# A nanobody against a killer toxin Kp4 domain

The target is a killer toxin Kp4 domain-containing protein from Opisthokonta, and the sequence used here may be just one domain of it.

Target sequence: MVAIATVAGSVFGFFDSCNGSFRCDKGMSISCKGAFNRFNDDTVYNSFTSRTNHDCAAIYRCDGDFPSLTGRQLKDLFAPIYAGQGCTSCGSHAFNGGSCEVTLNFCSNCLDSGNPN

Starting nanobody (VHH, 116 residues): QVQLQESGGGLVQAGGSLRLSCAASGNISGINQMGWYRQAPGKEREFVAGIGDDEPEYADSVKGRFTISRDNAKNTVYLQMNSLKPEDTAVYYCAAKEKKTGTRYWGQGTQVTVSS

Co-folded model of the target and the binder:
């Protein structure tokens, strides 16, 4: 019997957190809710798409392949950051086995990015 | 309760350098980020630099001239200010942030004056 040993390399995945910029503060939750609500419910979004509102960016990103997600699905992925995770300003929610995340974070020169609504 | 003590402010000629320090004490176990804001007369307080577990952050107006660093053993953050300009004249405030809540604590401030 031949045993084949595979060397598992270090794999860094995304994880849930309430981390963010030093500039994140408790008042940003209003701006950040405004930001992620700017995803259009029926549009399908690519990885590396962001929408901004005031000083907050709502960012969808994946490492590698990504699922096709509507704005409605993205909003459902952002909402737990303030609900079940208990974050008060900035944070991230990991999904797709840790290969994807949605993030709410501070931005100073806020620009929407990725595919259009 | 967290106490922040700034030091290192003063008067310096344009082009000169200063190094600010901020030591944190008290119930600091939850503090994961520290940084600096400044306020010039008649202006709103503005962000200068911040440091935590990730890469340091800088305001555009100070990038390349100021460097923030942290000594975790001393619970102290430093702001090295080079190539100072009269526009850098302000009271510099140390701030610390609690990881879980985002609560921000402030020092009393230290005056920096840059003469032309």
């Amino acid at each position: 019997m031949v045993a084949i040993a595979t060397v598992a390399g270090s794999v860094f995945g995304f994880f849930d957190s309430c981390n963010g910029s030093f500039r994140c503060d408790k008042g940003m939750s209003i701006s950040c809710k405004g930001a992620f609500n700017r995803f259009n419910d029926d549009t399908v979004y690519n990885s590396f798409t962001s929408r901004t509102n005031h000083d907050c960016a709502a960012i969808y990103r994946c490492d590698g392949d990504f699922p096709s997600l509507t704005g409605r699905q993205l909003k459902d992925l952002f909402a737990p950051i303030y609900a079940g995770q208990g974050c008060t300003s900035c944070g991230s929610h990991a999904f797709n086995g840790g290969s994807c995340e949605v993030t709410l974070n501070f931005c100073s020169n806020c620009l929407d990015s990725g595919n259009p609504n | 309760q967290v106490q922040l003590q700034e030091s290192g402010g003063g008067l310096v000629q344009a082009g000169g350098s200063l190094r600010l320090s901020c030591a944190a004490s008290g119930n600091i176990s939850g503090i994961n980020q520290m940084g600096w804001y400044r306020q010039a007369p008649g202006k709103e307080r503005e962000f200068v630099a911040g440091i935590g577990d990730d890469e340091p952050e800088y305001a555009d107006s100070v990038k390349g001239r100021f460097t923030i660093s942290r000594d975790n053993a001393k619970n102290t953050v430093y702001l090295q200010m080079n190539s100072l300009k009269p526009e850098d004249t302000a009271v510099y405030y140390c701030a610390a942030k609690e990881k879980k809540t985002g609560t921000r604590y402030w020092g009393q401030g230290t005056q920096v004056t840059v003469s032309s």

Numbering runs sequentially along each chain and follows no antibody scheme. The site consists of two stretches of the target, Cys18 to Asp25 and Gln85 to Cys90, all loop except the helical Gln85. Every structure here comes from a model, and every effect on binding is predicted from those structures rather than measured.

At the start, binder Gln33, Tyr37, Phe47 and Lys97 surround target Phe22. Binder Gln33, Glu57, Lys97 and Arg104 form hydrogen bonds along the target's Gly20 to Cys24 segment, while the backbone of binder Thr101 bonds to target Thr88. Each step alters the incumbent, meaning the best design so far, and is compared with it.

## Around target Phe22

Step 1 changes glycine 35 to alanine, glutamate 57 to tyrosine and lysine 97 to arginine. Predicted binding is greatly reduced, and the starting design stays the incumbent. The variant cannot be placed reliably on the target. In the incumbent, Gly35 in CDR1 grazes target Phe22, Glu57 in CDR2 bonds to Ser21 and the Phe22 backbone, and Lys97 in CDR3 bonds to the Ser21 and Cys24 backbones. All three side chains grow, so crowding is possible, but no single substitution can be blamed.

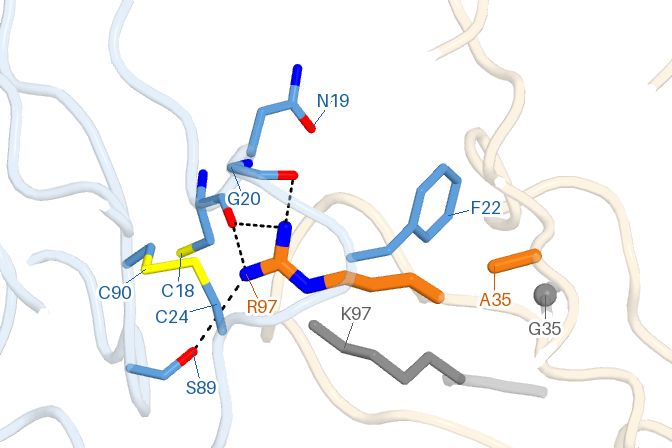
Lysine 97 to arginine and glycine 35 to alanine near target Cys18, Phe22 and Cys24, with old side chains gray, new ones orange and target residues blue. Throughout, dashed lines are the polar contacts of just the one model drawn; some don't hold up in repeat predictions, and the text doesn't count them.

Step 2, glycine 50 to methionine with lysine 97 to asparagine, is predicted to be severely damaging and is discarded. No dependable binding geometry emerges. Methionine adds bulk in CDR2 where glycine only brushes target Phe22, while the short, neutral asparagine may fail to reach the backbone carbonyls that lysine engages.

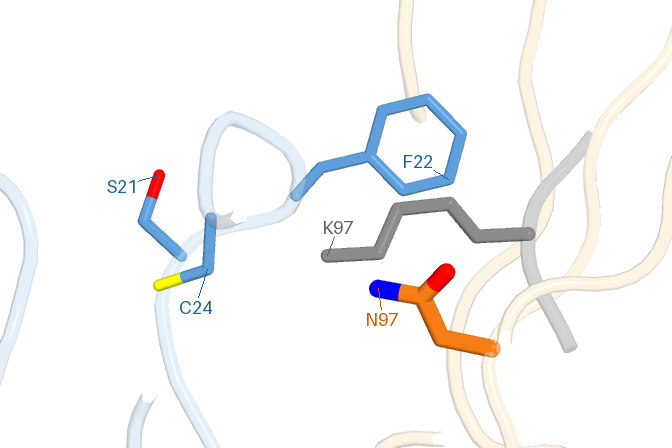
Lysine 97 to asparagine beside target Ser21, Phe22 and Cys24.

In step 3, asparagine 32 to leucine and arginine 104 to lysine are together predicted to be advantageous, and the variant becomes the incumbent. Leu32 in CDR1 rests against target Asn19, which asparagine hardly reached. Lys104 in CDR3 keeps the hydrogen bonds to the Phe22 and Cys24 backbones and also lies against Phe22. Binder Ala95 now meets Phe22 too, and Lys97 trades its bond to Cys24 for one to Gly20. Closer packing with the backbone bonds at 104 preserved is a plausible source of the gain.

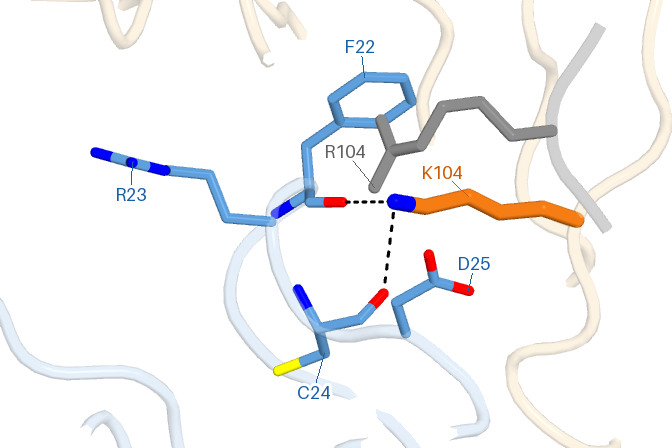
Arginine 104 to lysine beside target Phe22, Arg23, Cys24 and Asp25.

Step 4 tries glycine 50 to leucine and lysine 97 to valine. Predicted binding is sharply reduced, so the incumbent stands. The model finds no convincing placement. Valine has no side-chain donor to replace the lysine's bonds to the target Gly20 and Ser21 backbones, and leucine may crowd Phe22. As in step 2, the two explanations cannot be separated.

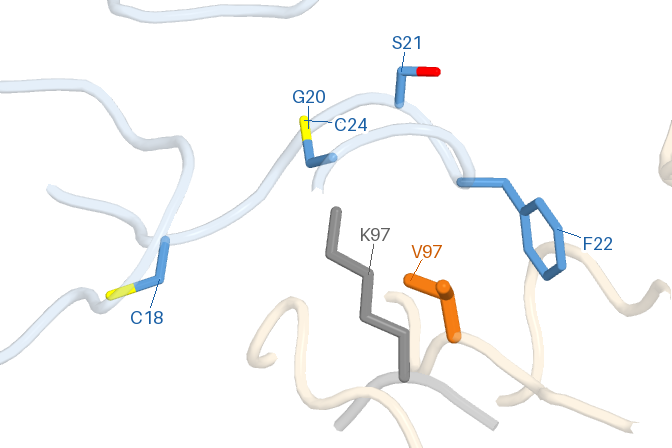
Lysine 97 to valine near target Gly20, Ser21 and Phe22.

## CDR3 and the Thr88 loop

Step 5 combines leucine 32 to threonine, glycine 35 to serine and threonine 101 to proline. The set is predicted to be highly damaging and is dropped. The variant's position on the target is uncertain. In the incumbent, Thr101 bonds to target Thr88 through its backbone, and proline both lacks an amide hydrogen and restricts the loop's shape. Threonine also offers target Asn19 less nonpolar surface than leucine, and serine adds a side chain beside Phe22.

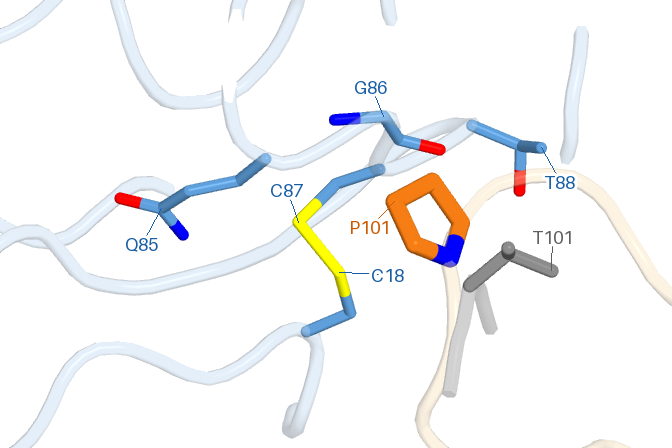
Threonine 101 to proline, with the variant laid onto the incumbent's pose near target Gly86, Cys87 and Thr88.

With glycine 50 to proline and glycine 102 to aspartate, step 6 has greatly reduced predicted binding and is not kept. Both glycines lie at the margin of contact. Their replacements do more: Pro50 presses against target Phe22, and Asp102 bonds to Ser89 and to the Ser89 and Cys90 backbones. However, binder Gln33 loses its bond to target Gly20, and Glu57 loses those to Ser21 and Phe22. The new contacts appear to come at the expense of more useful ones.

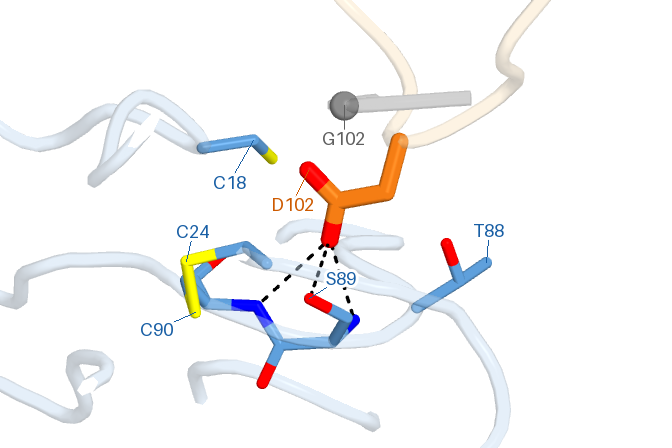
Glycine 102 to aspartate near target Thr88, Ser89 and Cys90.

Step 7 substitutes leucine 32 to isoleucine, lysine 100 to arginine and threonine 101 to alanine. It is predicted to be very damaging, and the incumbent is retained. Ile32 makes no lasting contact where leucine meets target Asn19. Arg100 skims target Gly86 to Thr88, where lysine skims Cys18. Ala101 still bonds to Thr88, but the backbone-to-backbone bond is gone. Both edges of the interface seem to loosen.

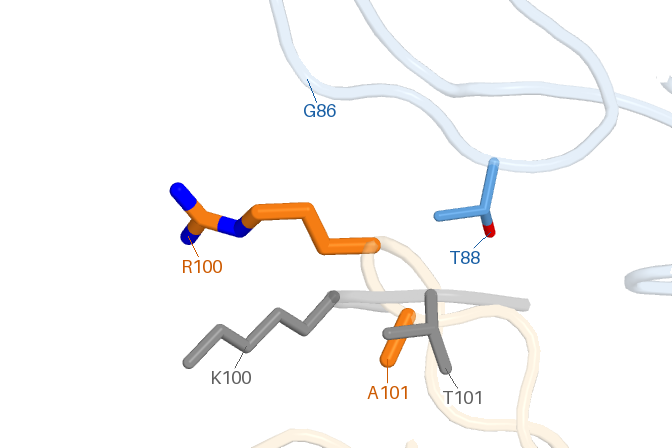
Threonine 101 to alanine and lysine 100 to arginine near target Gly86 and Thr88, with the old binder laid onto the new pose.

## Along the Cys18 to Phe22 stretch

Step 8 brings methionine 34 to phenylalanine, glutamate 57 to arginine and lysine 99 to histidine. Predicted binding is heavily reduced, and none is carried forward. No trustworthy complex is obtained. Met34 in CDR1 and Lys99 in CDR3 make only glancing contacts in the incumbent, so the clearest chemical change is at 57. Arginine reverses the charge there and cannot accept a hydrogen bond from target Ser21 as glutamate can.

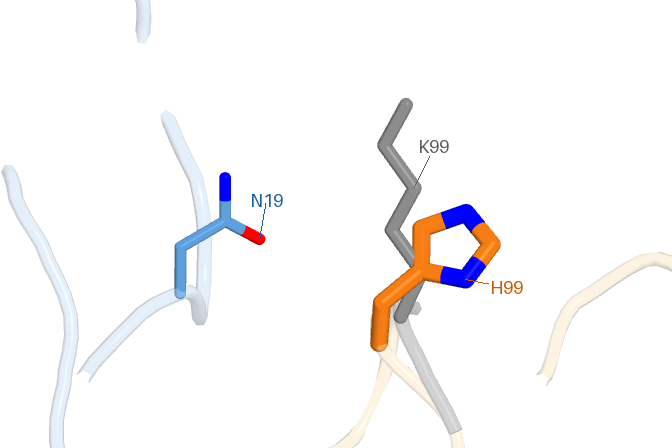
Lysine 99 to histidine near target Asn19, with the variant laid onto the incumbent's pose.

For step 9, leucine 32 to arginine, glycine 50 to asparagine and lysine 99 to glutamate, predicted binding is reduced and the incumbent holds. Glu99 settles against target Asn19, but Arg32 gives up leucine's contact there. Asn50 leans on target Phe22, and binder Lys104 gains a salt bridge to target Asp25. Meanwhile Glu57 loses its bonds to Ser21 and Phe22, and Lys97 touches Ser21 without bonding to it. As in step 6, filling position 50 coincides with detaching Glu57, suggesting that a side chain there disturbs the fit.

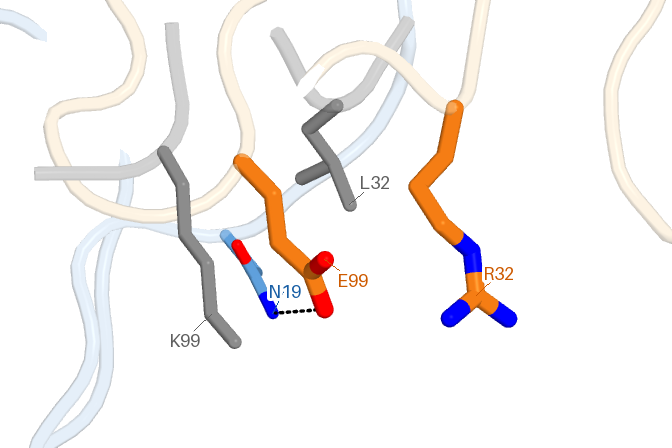
Lysine 99 to glutamate and leucine 32 to arginine near target Asn19.

Step 10 makes glutamine 33 to valine, threonine 101 to alanine and threonine 103 to arginine. The combination is predicted to be strongly damaging and is set aside. Its docking is unresolved. Gln33 in CDR1 both bonds to the target Gly20 backbone and flanks Phe22, and valine cannot supply that side-chain bond. The two threonines sit by target Thr88, so that edge may suffer as well.

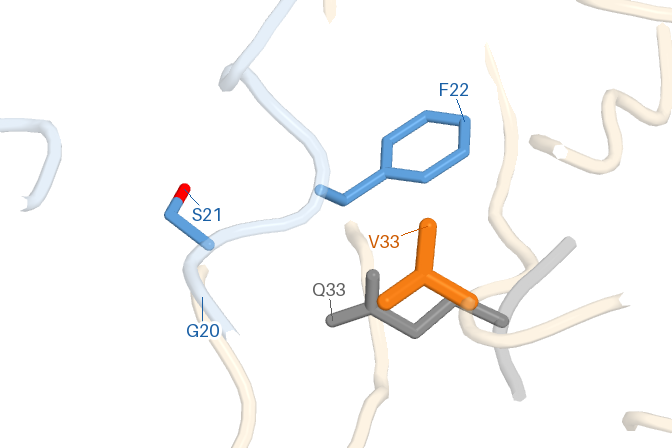
Glutamine 33 to valine beside target Gly20, Ser21 and Phe22.

Glycine 35 to arginine and glycine 102 to asparagine, in step 11, leave predicted binding greatly reduced and the incumbent in place. The model settles on no credible arrangement. Gly35 lies just beside target Phe22, and Gly102 near Cys18 and Thr88. These glycines may be valuable for the room or backbone flexibility they provide, despite their faint contacts.

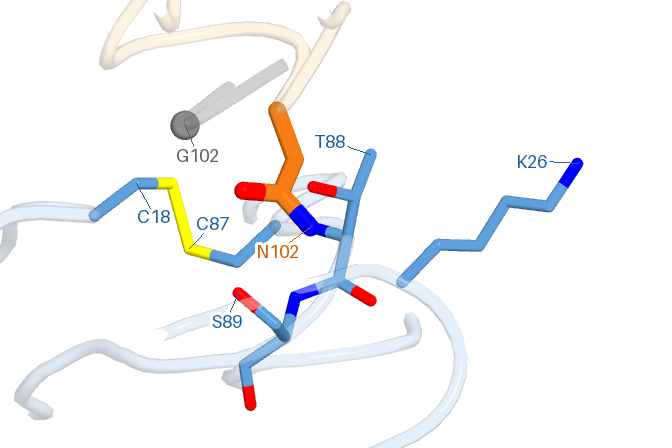
Glycine 102 to asparagine, with the variant laid onto the incumbent's pose near target Cys18, Thr88 and Ser89.

## Binder position 34 and the CDR3 loop

Step 12 changes methionine 34 to phenylalanine, lysine 97 to arginine and threonine 101 to histidine. Predicted binding is improved, and all three enter the incumbent. Phe34, like methionine, only grazes target Phe22. Arg97 stays against Phe22 but bonds to the Cys18 backbone instead of Gly20 and Ser21. His101 keeps the backbone bonds to target Thr88 and adds contact with Gly86. Binder Gly102 now bonds to Thr88 too, although Glu57 loses its bond to the Phe22 backbone.

A firmer hold on the Thr88 loop may explain the gain. Arg97 and Phe34 also appear in steps 1 and 8 respectively, which shows that a substitution in a poor combination can still belong in a good one.

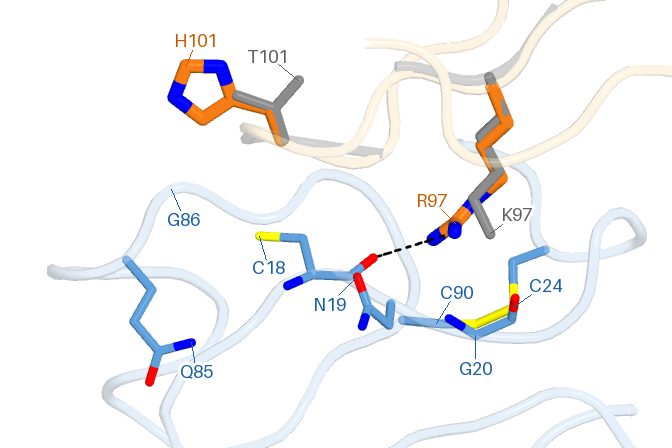
Lysine 97 to arginine and threonine 101 to histidine near target Cys18, Gly20, Gln85 and Gly86.

Step 13 pairs two reversions, phenylalanine 34 to methionine and histidine 101 to threonine, with lysine 99 to tyrosine. It is predicted to be severely damaging and is rejected. Tyr99 bonds to the target Cys18 backbone and covers Cys18 and Asn19, well beyond lysine's light touch, and Glu57 regains its bond to Phe22. But Leu32 leaves Asn19, Arg97 switches from Cys18 to Cys24, and positions 101 and 102 both lose their bonds to Thr88. Threonine holds those bonds in earlier designs, so tyrosine may be displacing the loop.

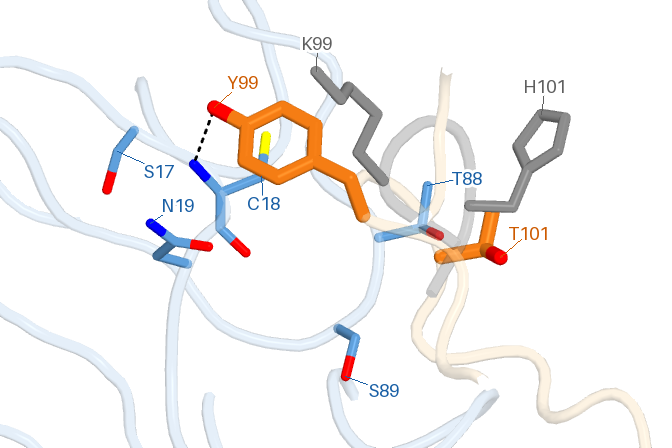
Histidine 101 to threonine and lysine 99 to tyrosine near target Cys18, Asn19 and Thr88, with the old binder laid onto the new pose.

In step 14, phenylalanine 34 to lysine and alanine 95 to proline give much reduced predicted binding, and neither is kept. Lys34 makes fuller contact with target Phe22, and Pro95, at the base of CDR3, touches it as alanine does. Yet binder Arg97 comes away from Phe22, and Glu57 loses its bond to Ser21. A charge at a normally inward-facing position, or a proline in a strand, could distort the binding surface.

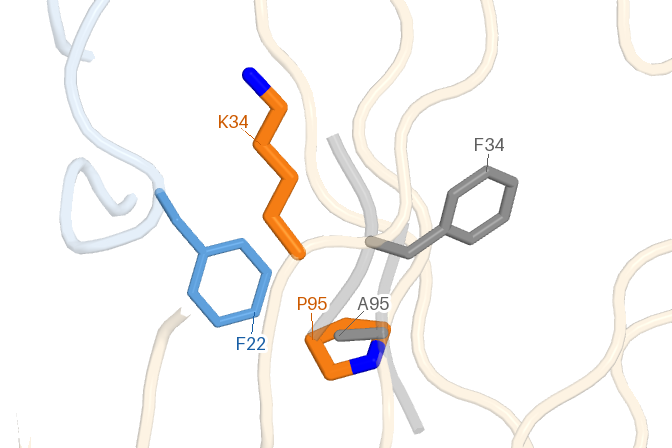
Alanine 95 to proline and phenylalanine 34 to lysine beside target Phe22.

Step 15 tests phenylalanine 34 to methionine, lysine 100 to asparagine and histidine 101 to arginine. The trio is predicted to be damaging, so the incumbent continues. Positions 34 and 100 remain marginal contacts. Arg101 keeps the bonds to target Thr88 and replaces histidine's packing against Gly86 with a hydrogen bond to its backbone. Arg97 adds a bond to target Gly20 and contact with Cys24. These contacts do not explain the decline.

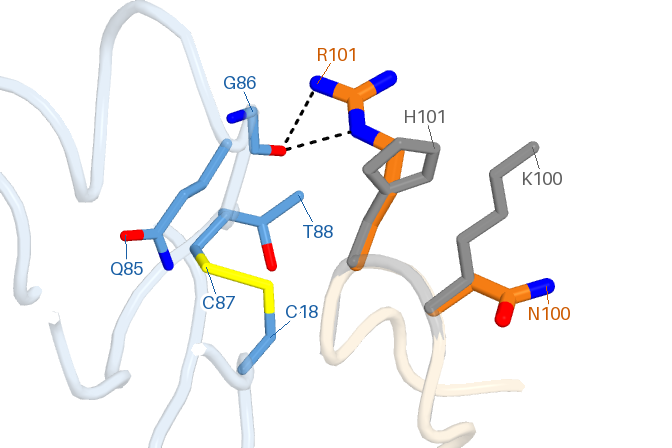
Histidine 101 to arginine and lysine 100 to asparagine near target Cys18, Gly86 and Thr88.

## The polar rim around Phe22

Step 16, lysine 99 to tryptophan with lysine 104 to tyrosine, is predicted to be highly damaging and goes no further. The variant has no well-defined position on the target. Lys99 only brushes target Cys18, but Lys104 bonds to the Phe22 and Cys24 backbones. A rigid tyrosine is unlikely to reproduce those bonds, and tryptophan may be too bulky at 99.

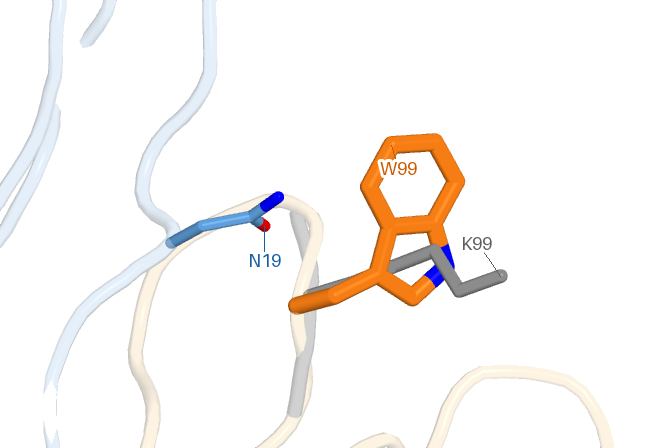
Lysine 99 to tryptophan near target Asn19, with the variant laid onto the incumbent's pose.

After phenylalanine 34 to valine and glutamate 57 to lysine in step 17, predicted binding is sharply reduced and the incumbent remains. The modelled placement is unreliable. Lysine removes the acceptor facing target Ser21 and puts a positive charge near target Arg23, echoing step 8. Valine may separately weaken the support beneath CDR1.

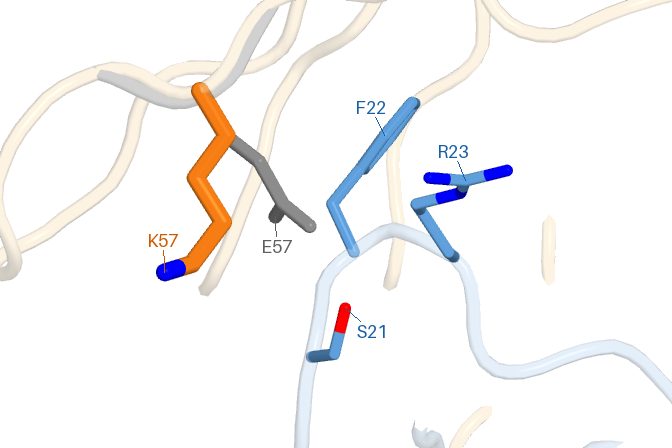
Glutamate 57 to lysine, with the variant laid onto the incumbent's pose near target Ser21, Phe22 and Arg23.

Step 18 introduces glycine 35 to aspartate, histidine 101 to threonine and lysine 104 to leucine. The result is predicted to be very damaging and is not adopted. No clear binding mode is found. Aspartate puts a charge beside the target Phe22 ring, threonine probably forfeits the Gly86 contact, and leucine cannot donate lysine's hydrogen bonds to the Phe22 and Cys24 backbones.

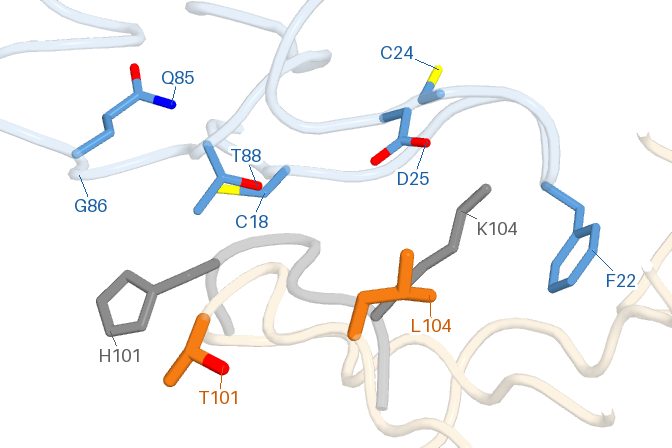
Histidine 101 to threonine and lysine 104 to leucine, with the variant laid onto the incumbent's pose near target Phe22, Cys24, Gly86 and Thr88.

Step 19 changes glutamine 33 to arginine, arginine 97 to valine and lysine 99 to serine. Predicted binding is greatly reduced, and the incumbent is kept. The complex is again poorly determined. Valine cannot make arginine's bond to the target Cys18 backbone, and Arg33 may be too long to fit between target Gly20 and Phe22. Serine replaces only a faint contact.

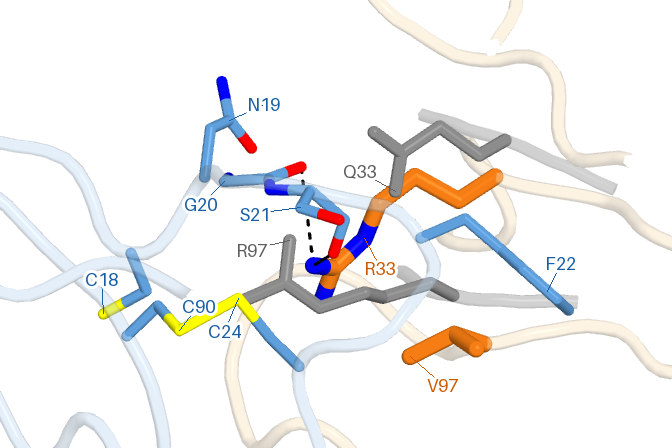
Glutamine 33 to arginine and arginine 97 to valine near target Cys18, Gly20 and Phe22.

## The whole interface

The best design overall comes from step 12. It differs from the start at Leu32, Phe34, Arg97, His101 and Lys104. Its predicted binding is greatly improved over the start, and its interface is modelled with confidence.

Final sequence: QVQLQESGGGLVQAGGSLRLSCAASGNISGILQFGWYRQAPGKEREFVAGIGDDEPEYADSVKGRFTISRDNAKNTVYLQMNSLKPEDTAVYYCAAREKKHGTKYWGQGTQVTVSS

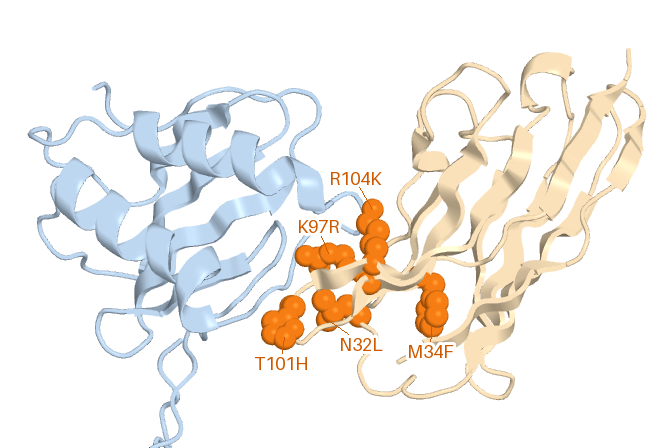
The final complex, with the target pale blue, the binder pale orange and side chains that differ from the start as orange spheres.

## What this target wants

The predictions favor a snug pocket for target Phe22, lined by binder Gln33, Tyr37, Phe47, Ala95 and the long side chains at 97 and 104. Around it they favor hydrogen bonds to exposed target backbone: glutamine at 33 for Gly20, arginine at 97 for Cys18, and lysine at 104 for Phe22 and Cys24. Glutamate at 57 supplies a partner for target Ser21.

At the edges, the favored design sets leucine 32 against target Asn19 and histidine 101 against Gly86, with the backbone of binder residues 101 and 102 bonded to Thr88. Phenylalanine at 34 belongs to this combination, though its own contribution is unclear.

The predictions disfavor variants that replace glycine 35, 50 or 102, lose the acid at 57, put short side chains at 97 or uncharged ones at 104, or add aromatic bulk at 99. Since substitutions always come in groups, each of these is an inference. More broadly, the predictions favor keeping both target loops engaged over adding contacts that cost existing hydrogen bonds.